# Antibody variants against AB1gp38

Target sequence (AB1gp38): MTQSYSKDEMKEKFLSGMRCLVDYWSKQAGSDKDKLEGLSHSILCMIDGVSSAMPCAIDLVLRPHPDDKQYHIDNEEQWVEDGMCINDDVYLHEGFYK

Starting antibody Fv: VH: QVQLQESGPGLVKPSETLSLTCTVSGFSVSRDFWHWVRQAPGKGLEWLGVIRRRGGPTYNTPFTSRLTISVDTSKNQFSLKLSSVTAADTAVYYCAREEESYFDHWGQGTLVTVSS VL: EIVLTQSPDFQSVTPKEKVTITCRASQSVILLLHWYQQKPDQSPKLLIKHTSTLQSGIPSRFSGSGSGTDFTLTINSLEAEDAATYYCQQTVSSPWTFGQGTKLEIK

Co-folded model of the target and the binder:
Amino acid sequence: MTQSYSKDEMKEKFLSGMRCLVDYWSKQAGSDKDKLEGLSHSILCMIDGVSSAMPCAIDLVLRPHPDDKQYHIDNEEQWVEDGMCINDDVYLHEGFYK
Amino acid sequence: QVQLQESGPGLVKPSETLSLTCTVSGFSVSRDFWHWVRQAPGKGLEWLGVIRRRGGPTYNTPFTSRLTISVDTSKNQFSLKLSSVTAADTAVYYCAREEESYFDHWGQGTLVTVSS
Amino acid sequence: EIVLTQSPDFQSVTPKEKVTITCRASQSVILLLHWYQQKPDQSPKLLIKHTSTLQSGIPSRFSGSGSGTDFTLTINSLEAEDAATYYCQQTVSSPWTFGQGTKLEIK
Repeated sequence: MTQSYSKDEMKEKFLSGMRCLVDYWSKQAGSDKDKLEGLSHSILCMIDGVSSAMPCAIDLVLRPHPDDKQYHIDNEEQWVEDGMCINDDVYLHEGFYK
Repeated sequence: QVQLQESGPGLVKPSETLSLTCTVSGFSVSRDFWHWVRQAPGKGLEWLGVIRRRGGPTYNTPFTSRLTISVDTSKNQFSLKLSSVTAADTAVYYCAREEESYFDHWGQGTLVTVSS
Repeated sequence: EIVLTQSPDFQSVTPKEKVTITCRASQSVILLLHWYQQKPDQSPKLLIKHTSTLQSGIPSRFSGSGSGTDFTLTINSLEAEDAATYYCQQTVSSPWTFGQGTKLEIK
């Protein structure tokens, strides 16, 4: 039987994908801003699971420090709920260009 | 390695529903973004819509009331249904896989003729 | 919706000549402009992604350039097998759109 990917294998796939995208977009013609936006879009594609660089999508889960909630409540400020996933119902690359 | 193949009836009567299936091999249909594109005879390519792992399908504006795209993970297929067809819906229908917002794999295409 | 207008619609060309096809967008598509080749009775095939990057297996006589609203596909030294219809596509915003196509025929 086959085995699952290890954590180290998945870290390297992600980092290698990032390095490949930097190399790819650095070689494109166009303004610096166009290339940076293209790179950003491709990274979001990788997170969203529409890139062959990753075998799965990546969930972005918010993890605030446990003391932050009460601090912000005490200062009458908005606070971040722990464990909220910001891309489980949308694809971030699709909203990047507005 | 990744292959897509369209199937379905080649002739559909006006006012009926056009139904097509794209069979995916070499890759799991549940993991990626799957599109339908059509081409009327002698005309250009027209994007119909996409189905994705989450968030459900997105359809091109003229088709939002008539088009349904769905996935059958048990058969590794995704499907198109277009209701209330007219002769204007006669076209070659293609399925396609998206990679970083471009289509890296296309099916062979299947002609659907709408005629009484 | 972003409209892509290709030029020319049709061109009859001699082998070994250089061919240039243009695609103009109604608003900026940045670098998210792709080119497809469709030979008669075949499905489209990706030639160039992100304006200028050749897809694996595509001959080096094909090249792409441009940014923003004005894009060019160039075939340097045309071959008989390049007789086809060529489409540009933008993927910066939904709905995704294609140009109307440019048909190349061999004299």

The site combined target helices bearing Tyr24, Trp25, His41 and Glu94 with loops that included Gly49–Ser52, Tyr91 and Tyr97. The heavy chain covered the Gly49–Ser52 loop and Tyr91, while the light chain faced Tyr24, Trp25 and Tyr97.

Antibody residues carry the prefix H: (heavy) or L: (light), target residues have none, and numbering is sequential along each chain. All structures and binding changes were computed, not measured. Each step was compared with the reference, the best design up to that point.

## Tyr91 and the Gly49–Ser52 loop

Step 1 combined H:R54E with H:E99N and was predicted to be neutral, so neither was kept. In CDR-H2, H:Glu54 lost the arginine's salt bridge to Asp59 and its contacts with Asn87 and Asp88, retaining a backbone hydrogen bond to Tyr91. In CDR-H3, H:Asn99 gave up hydrogen bonding to Ser52. A new bond from H:Arg53 to the Asp48 backbone may have partly compensated.

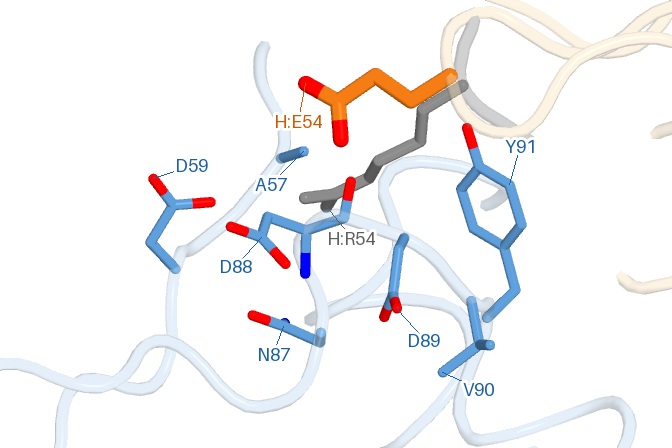
H:R54E near Asp59, Asn87 and Tyr91, with the old side chain gray, the new one orange and target residues blue. Each close-up shows one of several predicted models, with close polar atoms joined by dashes; some don't hold up in repeat predictions, and the text doesn't count them.

In step 2, H:D32Q raised predicted affinity sharply and became the reference. The CDR-H1 aspartate had only grazed Gly49 and Val50, whereas glutamine lay against Val50 and hydrogen-bonded to the Ser51 backbone. An uncharged amide probably suited this loop better than a carboxylate, which is costly to remove from water.

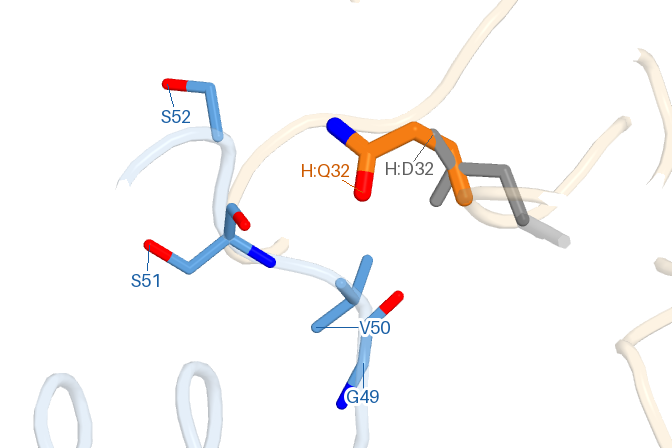
H:D32Q beside Gly49, Val50 and Ser51.

## Tyr97 and Gln28

Step 3, L:I30F, gave a better predicted binder and was carried forward. Both residues at this CDR-L1 position rested against Tyr97. An aromatic ring may have matched the tyrosine better, although the contacts alone did not explain the gain.

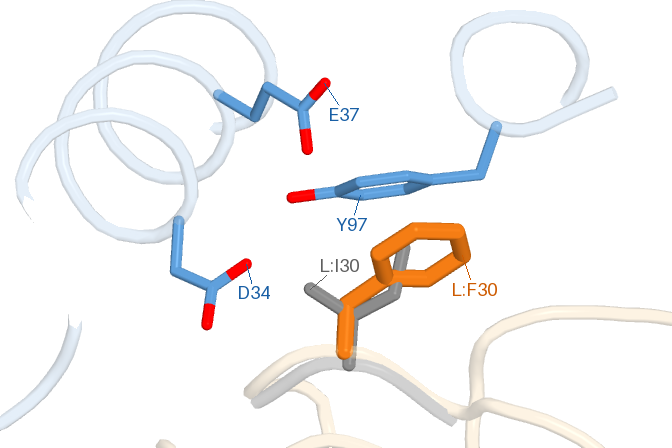
L:I30F with Asp34, Glu37 and Tyr97.

H:E98F and L:F30Y, paired in step 4, left predicted affinity about level and were dropped. Tyrosine preserved the Tyr97 contact, while H:Phe98 in CDR-H3 made less contact with Val50 than the glutamate had. A larger hydrophobic side chain thus did not ensure closer packing.

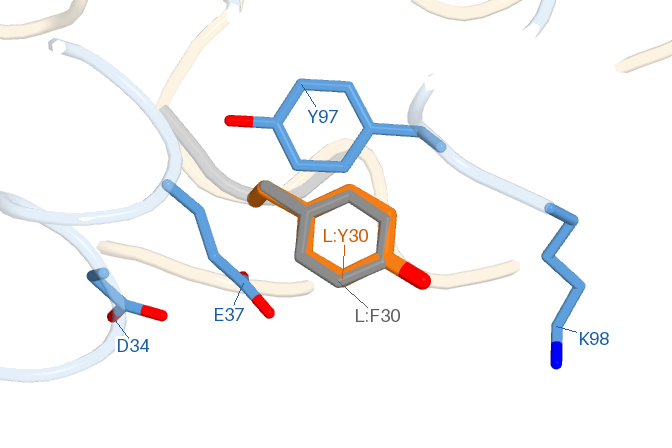
L:F30Y with Asp34, Tyr97 and Lys98.

Step 5 introduced H:S101G and L:S52T, which were neutral in silico and not retained. H:Ser101 had only brushed His41 and His93, leaving little for glycine to lose. In CDR-L2, threonine, another hydroxyl residue, maintained the hydrogen bond to Gln28.

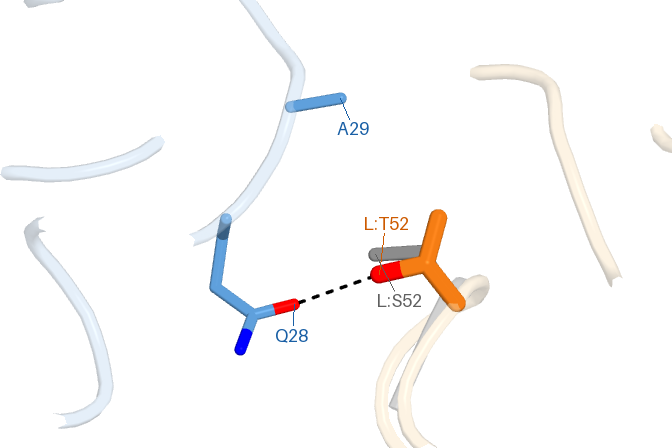
L:S52T beside Gln28 and Ala29.

## CDR-H2 and the CDR3 loops

In step 6, H:R53N made little difference to predicted binding, and the reference stood. Asparagine exchanged the arginine's packing against Ala57 for hydrogen bonds to Tyr91 and the Gly49 backbone, while H:Arg54 lost its packing against Asp88. These changes may have cancelled out.

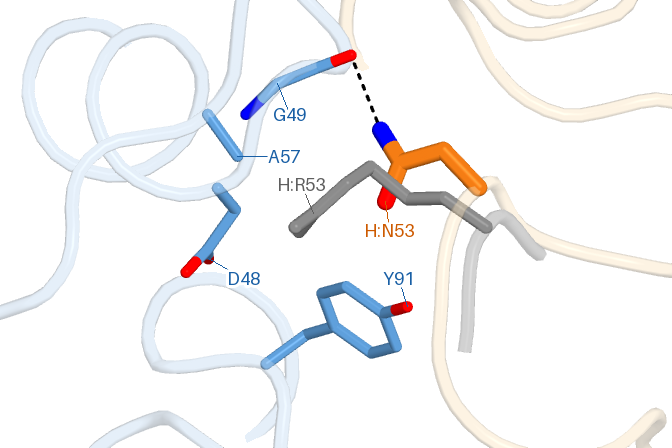
H:R53N among Gly49, Ala57 and Tyr91.

The calculation was indifferent to L:V92M in step 7, so valine stayed. Valine had touched Tyr97 from CDR-L3, whereas methionine found no stable partner, suggesting that this contact contributed little.

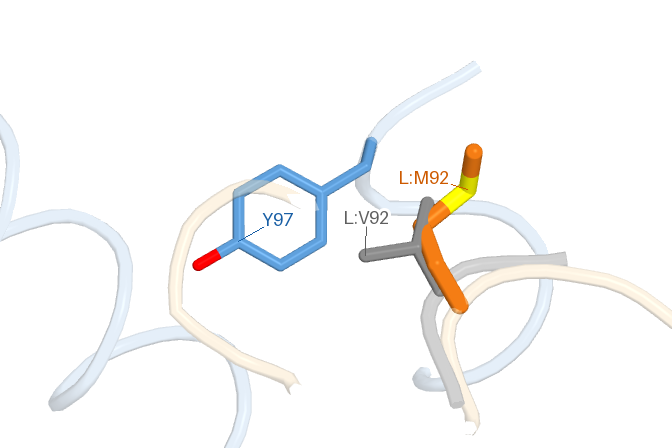
L:V92M near Tyr97.

Step 8, H:E99D, was predicted to be neutral and was set aside. The shorter acid no longer packed against Ser51 and Ser52 but still hydrogen-bonded to the Ser52 side chain and backbone. Together with step 1, this suggested a tolerant position.

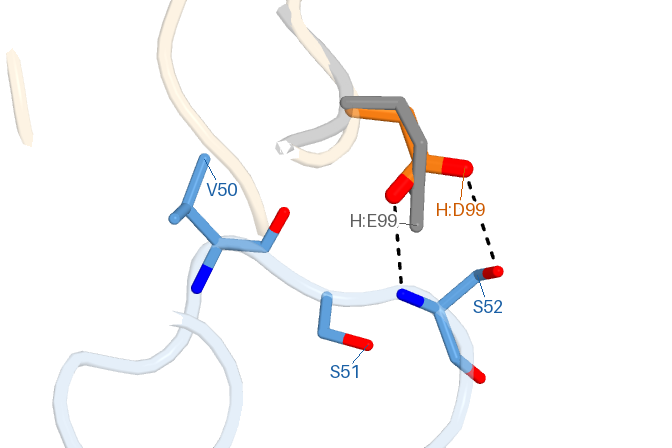
H:E99D beside Val50, Ser51 and Ser52.

Step 9 joined H:Q32G to H:E100F and roughly matched the reference in silico without replacing it. Glycine lost the glutamine's hold on Val50. H:Phe100 gave up the glutamate's hydrogen bonds to Ser42 and Ser51, kept the backbone pairing with Val50, and extended its packing to Leu21, Ser42 and Met46. That packing may have offset the loss, or each mutation may have mattered little.

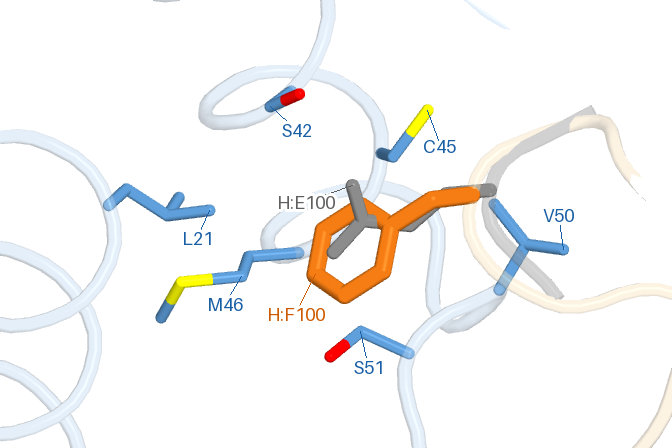
H:E100F among Leu21, Ser42, Cys45 and Met46.

## The CDR2 loops at Gln28 and Glu94

With H:G56S and L:T53G in step 10, predicted affinity rose, and both entered the reference. Neither H:Gly56 nor H:Ser56 made steady target contact. L:Gly53 lost the threonine's interactions with Tyr24 but bonded to Gln28 through its backbone. Nearby, framework residue L:Lys49 settled against Tyr24, and L:Ser52 gained a hydrogen bond to the Ala29 backbone. Glycine may have let CDR-L2 sit more comfortably, but neither mutation was tested alone.

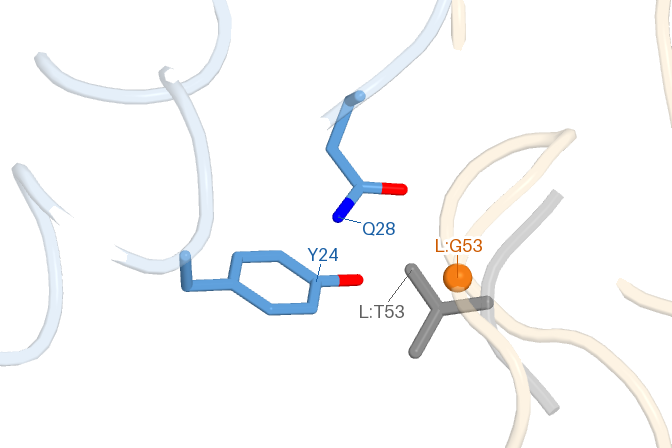
L:T53G beside Tyr24 and Gln28.

Step 11, H:R52S with L:F30S, produced a poorer predicted binder and was rejected. H:Ser52 stayed against Tyr91 and hydrogen-bonded to it, but the salt bridge to Glu94 disappeared. L:Ser30 still met Tyr97, though with a much smaller side chain. Either change could have been responsible, and a new salt bridge from H:Arg53 to Asp59 apparently did not make up the difference.

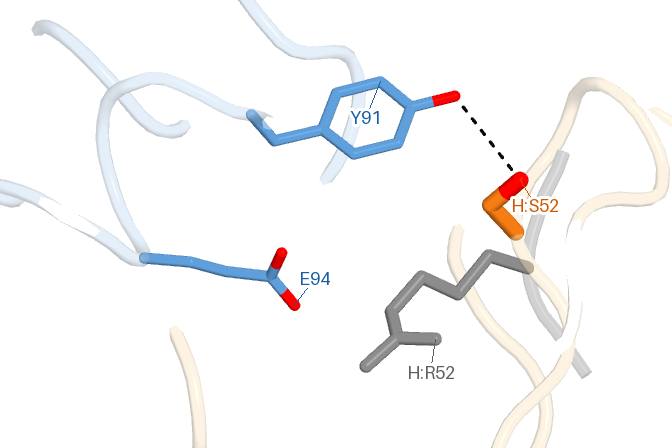
H:R52S with Tyr91 and Glu94.

## Around Gly49, Pro55 and Trp25

In step 12, H:Q32N was neither favored nor disfavored by the calculation, and glutamine remained. Asparagine kept the backbone pairing with Gly49 and the packing against Val50 but lost the bond to Ser51, while H:Phe27 and H:Arg31 picked up contacts with Ser52. Since asparagine resembles aspartate in size, the gain in step 2 probably owed more to removing charge than to adding length.

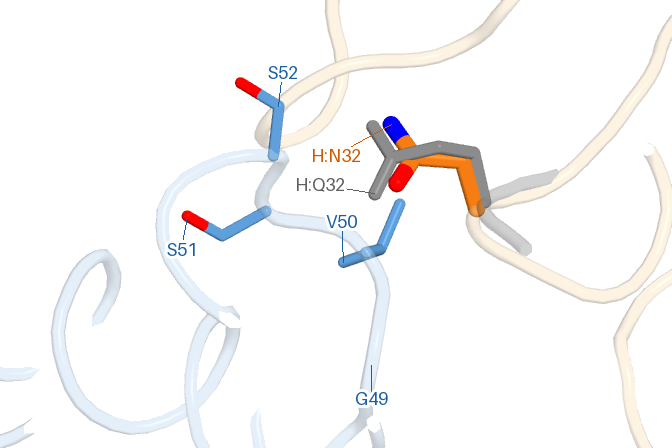
H:Q32N beside Gly49, Val50 and Ser51.

H:R53Y and H:S101N, in step 13, left predicted affinity essentially unchanged and were not adopted. Tyrosine spread beyond Ala57 onto Asp48, Gly49 and Tyr91 and bonded to the Asp48 backbone. H:Asn101 hydrogen-bonded to His41 and His93, which serine had scarcely reached. The contacts did not explain why this richer interface brought no advantage.

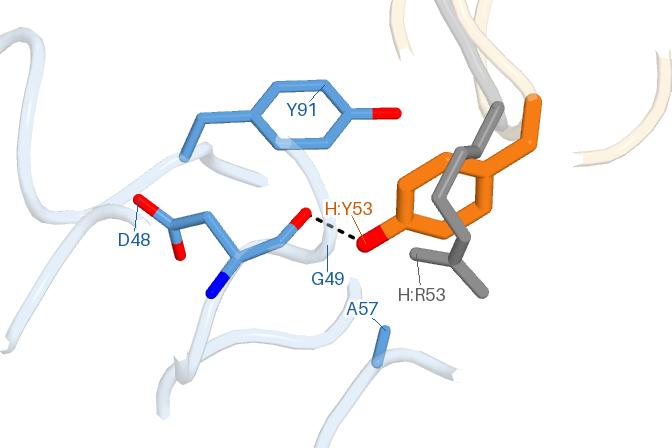
H:R53Y among Asp48, Gly49, Ala57 and Tyr91.

Step 14, H:R31N, performed like the reference in silico, so arginine was retained. Its packing against Pro55 gave way to glancing contacts with Gly49, Pro55 and Cys56, while the H:Arg53 backbone gained a bond to Tyr91. The Pro55 packing appeared dispensable.

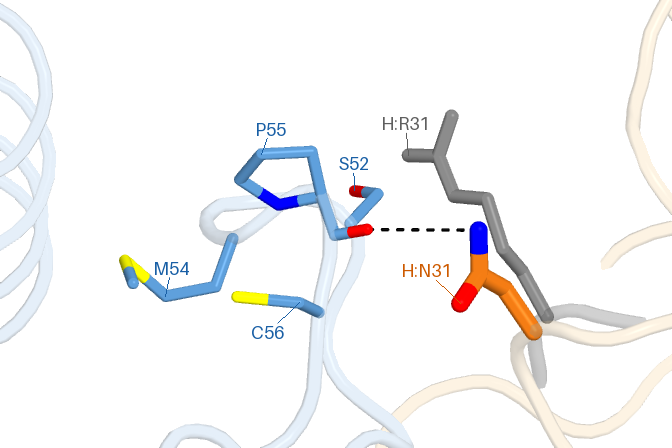
H:R31N near Met54, Pro55 and Cys56.

In step 15, L:L31E was predicted to be strongly deleterious and was discarded. The CDR-L1 leucine had lain against Trp25 and Asp34. The variant could not be placed reliably on the target, so its contacts were unknown. Plausibly, glutamate both removed nonpolar packing from the tryptophan and repelled the aspartate.

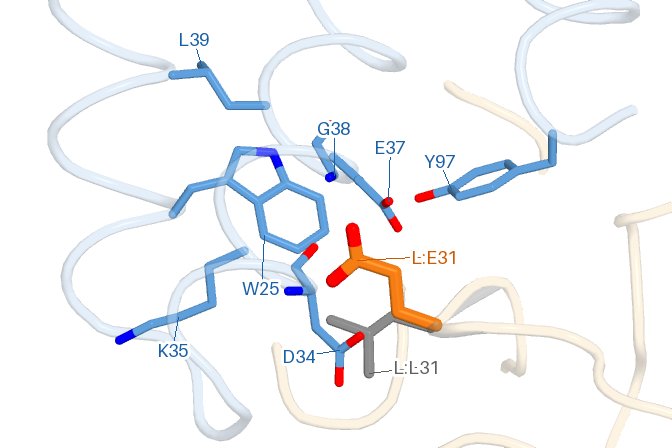
L:L31E laid onto the reference pose, near Trp25, Asp34 and Glu37.

## The whole interface

The best design carried H:D32Q, H:G56S, L:I30F and L:T53G. It was a far better predicted binder than the start, and its interface was modelled with confidence.

Final antibody Fv: VH: QVQLQESGPGLVKPSETLSLTCTVSGFSVSRQFWHWVRQAPGKGLEWLGVIRRRGSPTYNTPFTSRLTISVDTSKNQFSLKLSSVTAADTAVYYCAREEESYFDHWGQGTLVTVSS VL: EIVLTQSPDFQSVTPKEKVTITCRASQSVFLLLHWYQQKPDQSPKLLIKHTSGLQSGIPSRFSGSGSGTDFTLTINSLEAEDAATYYCQQTVSSPWTFGQGTKLEIK

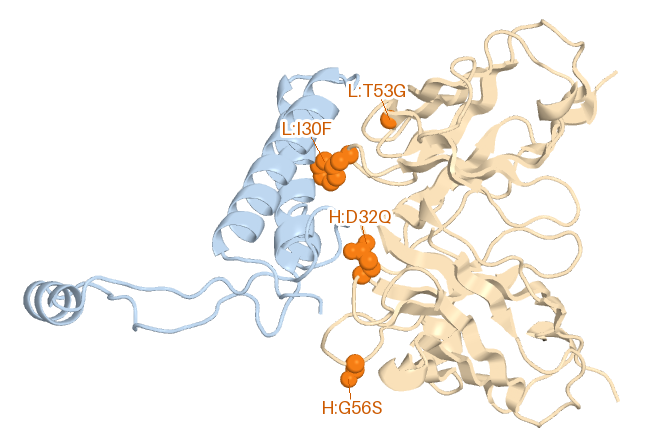
The final complex, with the target pale blue, the antibody pale orange and side chains that differ from the start as orange spheres.

The predictions most clearly favored an uncharged amide, glutamine or asparagine, at H:32 against Val50, and nonpolar leucine at L:31 against Trp25. They also favored an aromatic ring at L:30 beside Tyr97 and, as a pair, glycine at L:53 with serine at H:56. H:Phe33, L:Leu32 and L:His50 supplied further packing but were never varied.

Several substitutions at H:53, H:54 and in CDR-H3 were tolerated, although added contacts there did not raise predicted affinity. The calculation disfavored acidic residues at H:32 and L:31, as well as shrinking both H:Arg52, the partner of Glu94, and L:Phe30 to serine.